Student: How does a binder grip a site that mixes an exposed tryptophan, charged side chains and stretches of loop backbone? The target is a thioredoxin family protein from a Deltaproteobacteria bacterium, and the binder is a nanobody.

Target: MSKVIELNDDTFKTAIADAPLAFVDFYADWCGPCRLFSPVFSRVAEKHDDLRFFKIDGDLHAQSRADVTIDNLPFVAAYRNGAFIEGFSTTVEAGLESFIARMKAKNAK

Starting nanobody: EVQLLESGGGLVQPGGSLRLSCAASGRTSRIPGIGWFRQAPGKGREFVATISRRSGLAYYGDSVKGRFTISRDNSKNTAYLQMNSLRAEDTAVYYCAAIVRKDAYYDEPEDYDYWGQGTQVTVSS

Predicted starting complex, target first:
Amino acid sequence: MSKVIELNDDTFKTAIADAPLAFVDFYADWCGPCRLFSPVFSRVAEKHDDLRFFKIDGDLHAQSRADVTIDNLPFVAAYRNGAFIEGFSTTVEAGLESFIARMKAKNAK
Amino acid sequence: EVQLLESGGGLVQPGGSLRLSCAASGRTSRIPGIGWFRQAPGKGREFVATISRRSGLAYYGDSVKGRFTISRDNSKNTAYLQMNSLRAEDTAVYYCAAIVRKDAYYDEPEDYDYWGQGTQVTVSS
């Protein structure tokens, strides 16, 4: 069962606000590397039961990325209680795991 | 039908900047994406950057990210490629291209329906 929940502009703010630490995969249907990254993101999400993972089409749902500057794709954004922390563009599992670890340490302050 | 016209190419020194323009005309209301590709002599066509006309969301090839910025002005049916920190390896003919079909990959040249004639960019000391 997929742990990653698909969002849109209507569900984004509520879903992110309900999560103490959340990670969002911003993708686009026309982005080849995004499609290859999707199973990587899902696999990592299943390893982290204590965290919330979402995905959203950033081309269709531009309001949800109003607070984020996406400089390339795929793009992972971290949120603490609905507030944007940091974003990171990666295509590999090791990069994503490193980003998650940094966001958990950053929020432990 | 769609016609694309590139401009802004030229000769520039290493470390310099150029701004390319791609003006679209014809049946432009159905162009969801505009991209830039480049081709150096003896090489295949390399993806440079693409932009969604709907949202302005952009995607870059690894060789140019951080140095090039793509943008669009939908009121003029024009896409722009700002090229900074230019290097000798950026020397190429730059082509803009447009997608009109659905279910396209914006980094795949075979998925682009219309192409401009190209504009030469030469980076030389």

Tutor: It has to cover nonpolar surface while giving partners to the polar groups it buries. At the start, the nanobody's CDR2 and CDR3 both meet target W30, and CDR2 also reaches target D59. Numbering is sequential along each chain, and each design is compared with the parent, the best so far. All structures and binding effects here are model predictions, which experiments might contradict.

Student: Are Y59→G in CDR2 and Y106→M in CDR3 tolerated together?

Tutor: No, predicted affinity drops. Binder Y59 lies against target W30 and P33, whereas glycine only grazes N72. M106 keeps the tyrosine's contacts with W30. Losing either ring could be responsible.

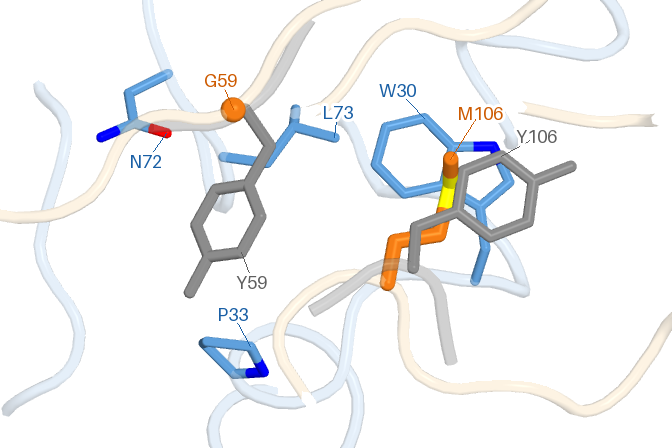
Y59→G and Y106→M near target W30, P33, N72 and L73, with old side chains gray, new ones orange and target residues blue. The close-ups each come from a single predicted structure, whose polar contacts are dashed; the text goes by what most predictions agree on, which may be fewer bonds.

Student: What happens if we go with A104→R in CDR3?

Tutor: Predicted binding improves, and R104 joins the parent. Both side chains only brush target W30, so the contacts don't explain the gain.

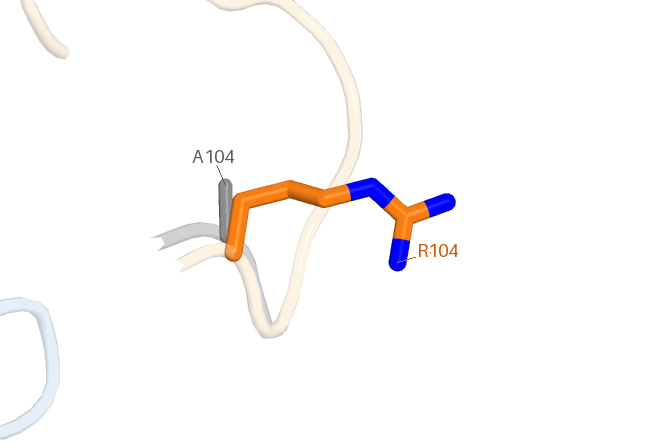
A104→R, with no target residue close enough to draw.

Student: How does S55→N in CDR2 look?

Tutor: Poor; modelled binding deteriorates. Serine hydrogen-bonds to target D59 and R65. Asparagine bonds to the D59 backbone and touches A62, but holds R65 only through its own backbone. The short hydroxyl probably fits this polar spot better.

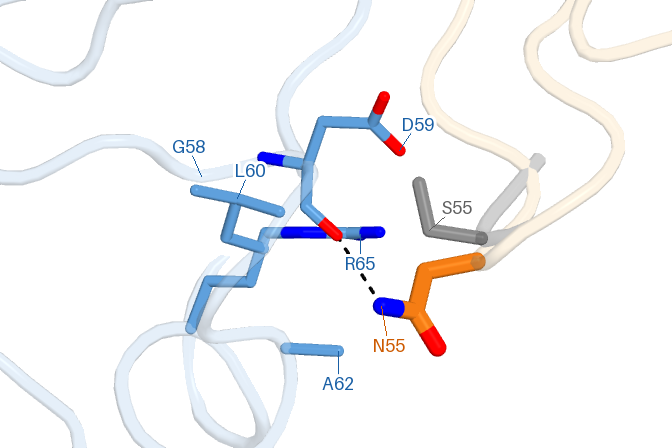
S55→N beside target D59, A62 and R65.

Student: Are Y105→Q and Y106→Q in CDR3 tolerated?

Tutor: No, predicted affinity falls sharply. Y105 rests against target W30, G32 and R35 and hydrogen-bonds to R35, while glutamine hardly reaches them. Q106 retains its W30 contacts. Polar amides may cover this surface poorly, though the two changes can't be separated.

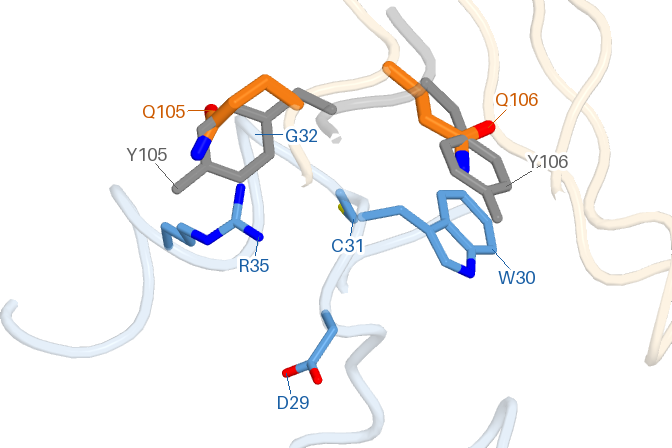
Y105→Q and Y106→Q near target W30, G32 and R35.

Student: What happens with Y106→W?

Tutor: Binding is predicted to improve, so W106 is carried forward. Both residues lie against target W30 and form a backbone-to-backbone hydrogen bond with it. The larger ring plausibly buries more of that tryptophan.

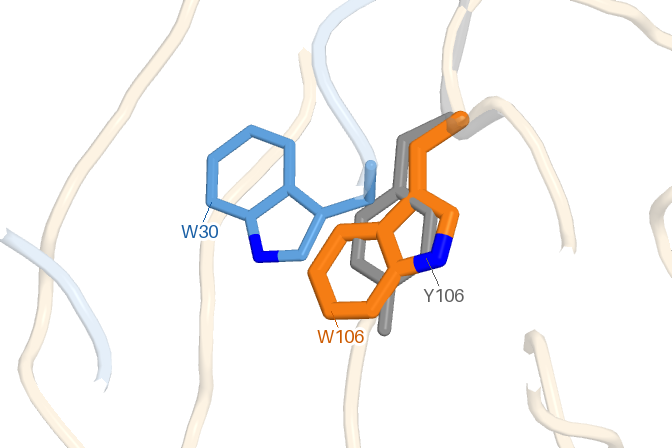
Y106→W against target W30.

Student: How does Y105→M look?

Tutor: Unremarkable, with predicted binding about level, so the parent stays. Methionine still touches target W30 and R35 but gives up C31, G32 and the hydrogen bond to R35. That bond seems dispensable when nonpolar contact remains.

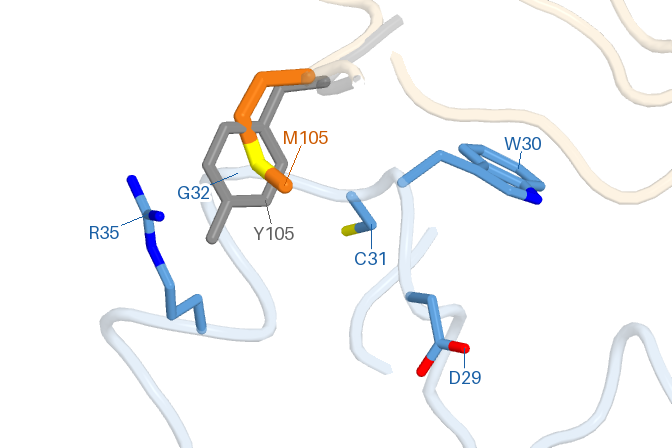
Y105→M near target W30, C31, G32 and R35.

Student: Is W106→M tolerated?

Tutor: No, much of the predicted affinity is lost. The backbone bond and contact with target W30 persist, though binder Y105 loses touch with G32. A flexible chain is probably a poor substitute for a broad, rigid ring.

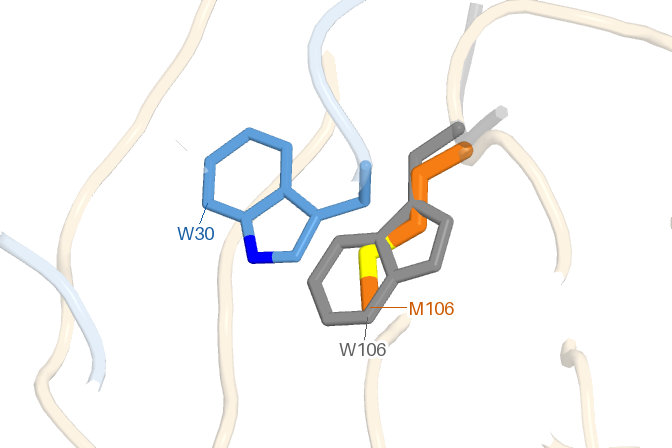
W106→M against target W30.

Student: What happens with R54→H and L57→P in CDR2?

Tutor: Predicted binding gets far weaker, and the complex can't be placed reliably. In the parent, R54 forms a salt bridge with target D59, and L57 nestles among W30, G58, D59, R65, I70 and L73. Proline might distort the loop, but neither change is isolated.

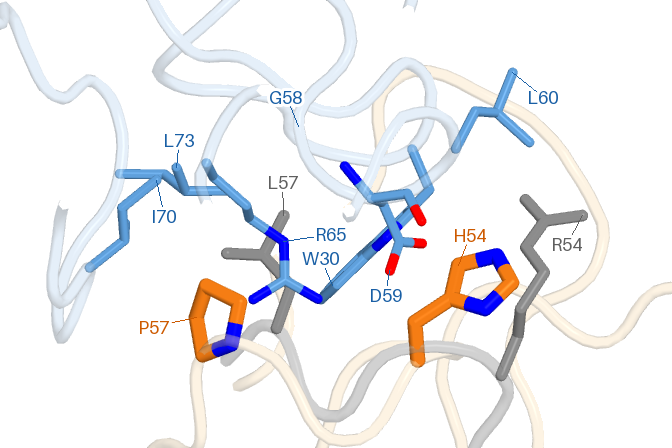
R54→H and L57→P near target W30, D59, R65, I70 and L73.

Student: How do Y59→W and W106→Y look?

Tutor: Very poor; modelled binding deteriorates greatly. Binder W59 keeps target W30 and P33 but loses L73, and Y106 touches W30 without the backbone bond. Undoing the earlier gain at 106 likely contributes.

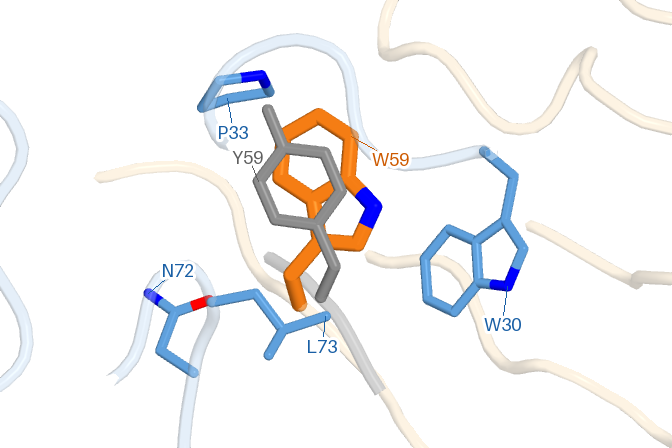
Y59→W near target W30, P33, N72 and L73.

Student: Are R54→I and W106→F tolerated?

Tutor: No, predicted affinity drops steeply, and no dependable binding arrangement emerges. Isoleucine cannot form the salt bridge with target D59, and phenylalanine offers W30 a smaller ring. Either or both could matter.

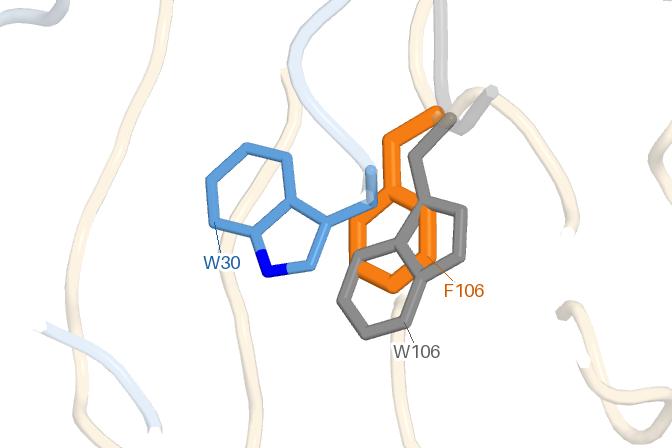
W106→F beside target W30.

Student: What happens with S52→T in CDR2?

Tutor: Predicted binding gets weaker. Threonine keeps serine's contact with target W30 and hydrogen bond to D59, and also presses against D59. Nothing is visibly lost, so crowding by the extra methyl is only a guess.

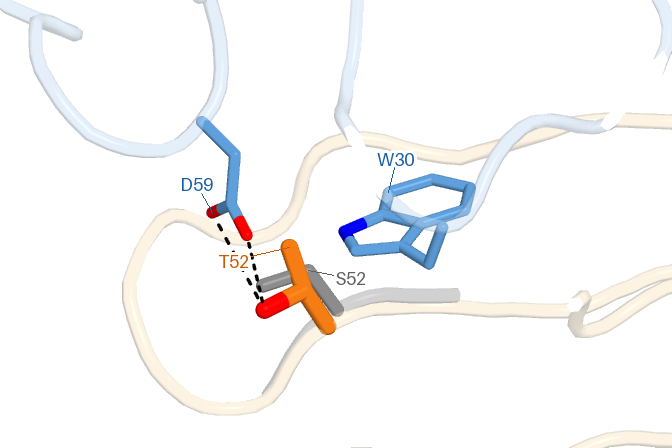
S52→T near target W30 and D59.

Student: How does W106→A look?

Tutor: Very poor, with far weaker predicted binding. Alanine keeps the backbone bond and still touches target W30, but a methyl group presumably covers little of that ring.

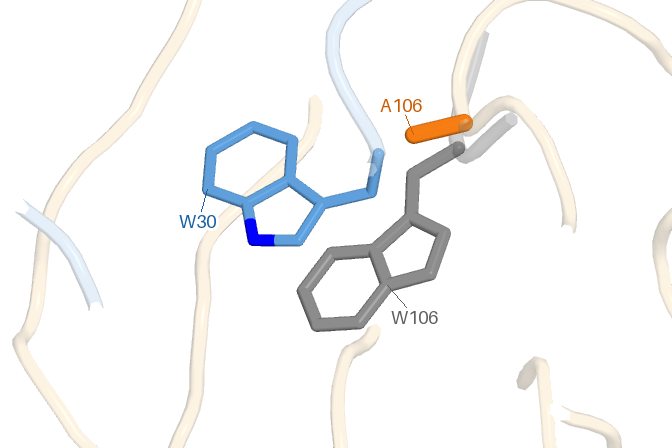
W106→A against target W30.

Student: Is W106→G tolerated?

Tutor: No, the predicted loss is large. Only the backbone bond to target W30 survives, which suggests it cannot make up for the missing side chain.

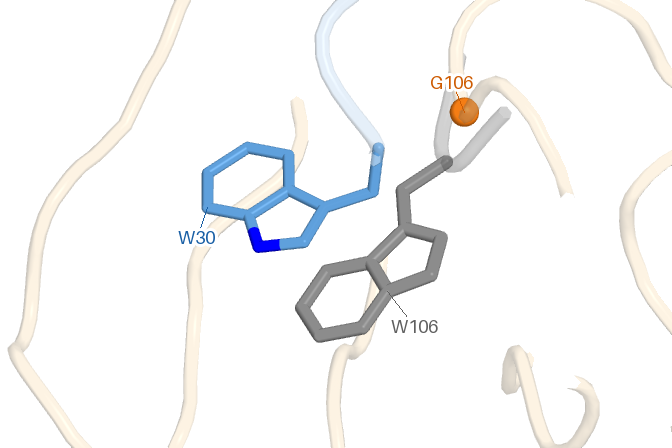
W106→G beside target W30.

Student: What happens with D107→N in CDR3?

Tutor: Nothing really; predicted binding is roughly unchanged, and the parent stays. Aspartate skims target G32 and P33, and asparagine just G32, so the charge seems to matter little in this parent.

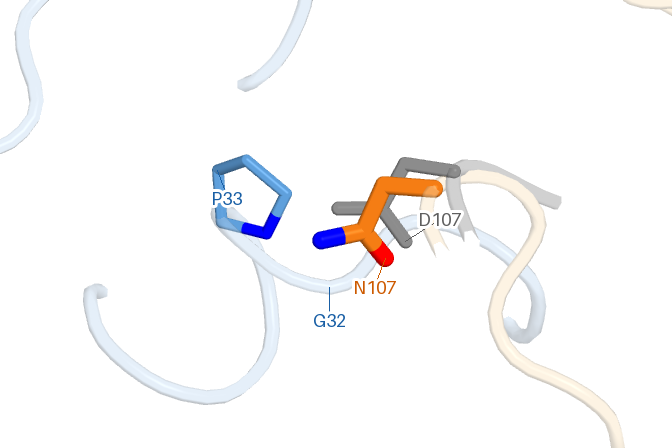
D107→N near target G32 and P33.

Student: How do A58→S in CDR2 and I99→V in CDR3 look?

Tutor: Promising: modelled binding improves, and both are kept. Alanine has only glancing contact with target N72 and L73, while S58 forms a backbone-to-backbone bond with L73. Binder Y59 also gains a bond to the G32 backbone. Position 99 makes no lasting target contact either way, but could act indirectly, so the credit stays with the pair.

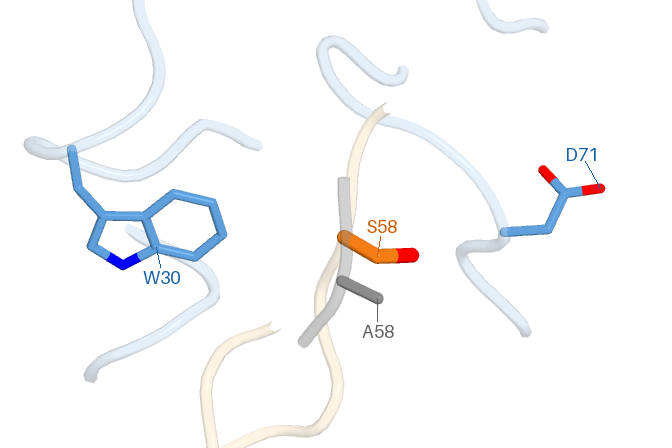
A58→S, with target W30 and D71.

Student: Are S55→K and Y59→W tolerated?

Tutor: No, predicted affinity declines. Lysine gives up target D59 for L60, A62 and R65. Binder W59 trades the bond to the G32 backbone for one to N72, and L57 loses L73. The bulkier pair may shift CDR2 out of place.

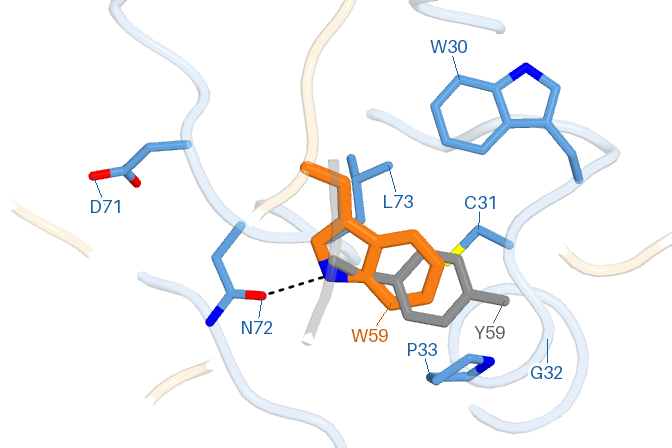
Y59→W near target W30, G32, P33, N72 and L73.

Student: What happens with T50→A in CDR2 and Y105→L?

Tutor: Predicted binding improves, and both enter the parent. Position 50 loses its faint touch on target W30. Leucine lies against W30, G32 and R35, dropping C31 and the bond to R35. Binder D107 now bonds to the G32 backbone, and Y59 switches its bond from there to the W30 backbone. The smaller side chains may let the loops settle better, though neither is isolated.

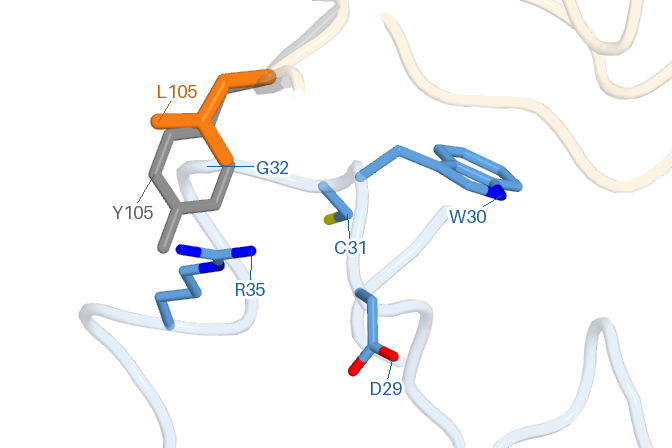
Y105→L near target W30, C31, G32 and R35.

Student: How do R54→Y and S58→M look?

Tutor: Unremarkable; predicted binding is about the same, so the parent stays. Tyrosine loses the salt bridge and hydrogen bond to target D59 and finds no stable replacement. Methionine keeps the backbone bond to L73 and adds contact with D71. The effects may cancel, or both may be small.

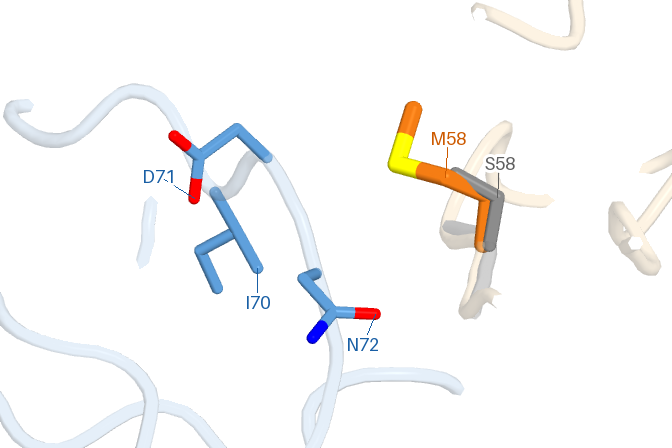
S58→M near target I70, D71 and N72.

Student: Which design is best overall?

Tutor: The one carrying T50→A, A58→S, I99→V, A104→R, Y105→L and Y106→W. It is predicted to bind far better than the start, with a confidently modelled interface.

Final nanobody: EVQLLESGGGLVQPGGSLRLSCAASGRTSRIPGIGWFRQAPGKGREFVAAISRRSGLSYYGDSVKGRFTISRDNSKNTAYLQMNSLRAEDTAVYYCAAVVRKDRLWDEPEDYDYWGQGTQVTVSS

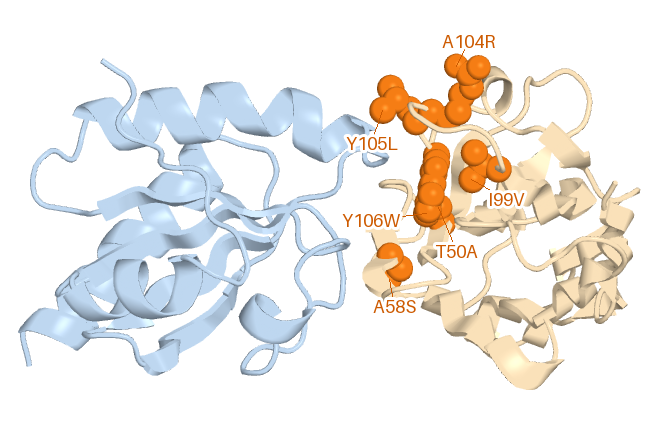
The final complex, with the target pale blue, the binder pale orange and side chains that differ from the start as orange spheres.

Student: So what does this target want from a binder?

Tutor: The predictions favor surrounding target W30, which binder S52, L57, Y59, L105 and W106 all touch. The clearest preference is tryptophan at 106. Position 105 accepts nonpolar side chains and need not hydrogen-bond to target R35. Arginine at 104 is favored for unclear reasons.

Near target D59, the predictions favor small serines at binder 52 and 55. R54 supplies a salt bridge, though one design does as well without it. Backbone bonds from binder S58 to target L73 and from framework Y60 to N72 extend the interface. Leucine at 57 and tyrosine at 59 are worth keeping, although their replacements appear only in paired changes.

Avoid smaller side chains at 106, larger ones at 52 and 55, glutamines at both 105 and 106, and proline at 57 together with histidine at 54.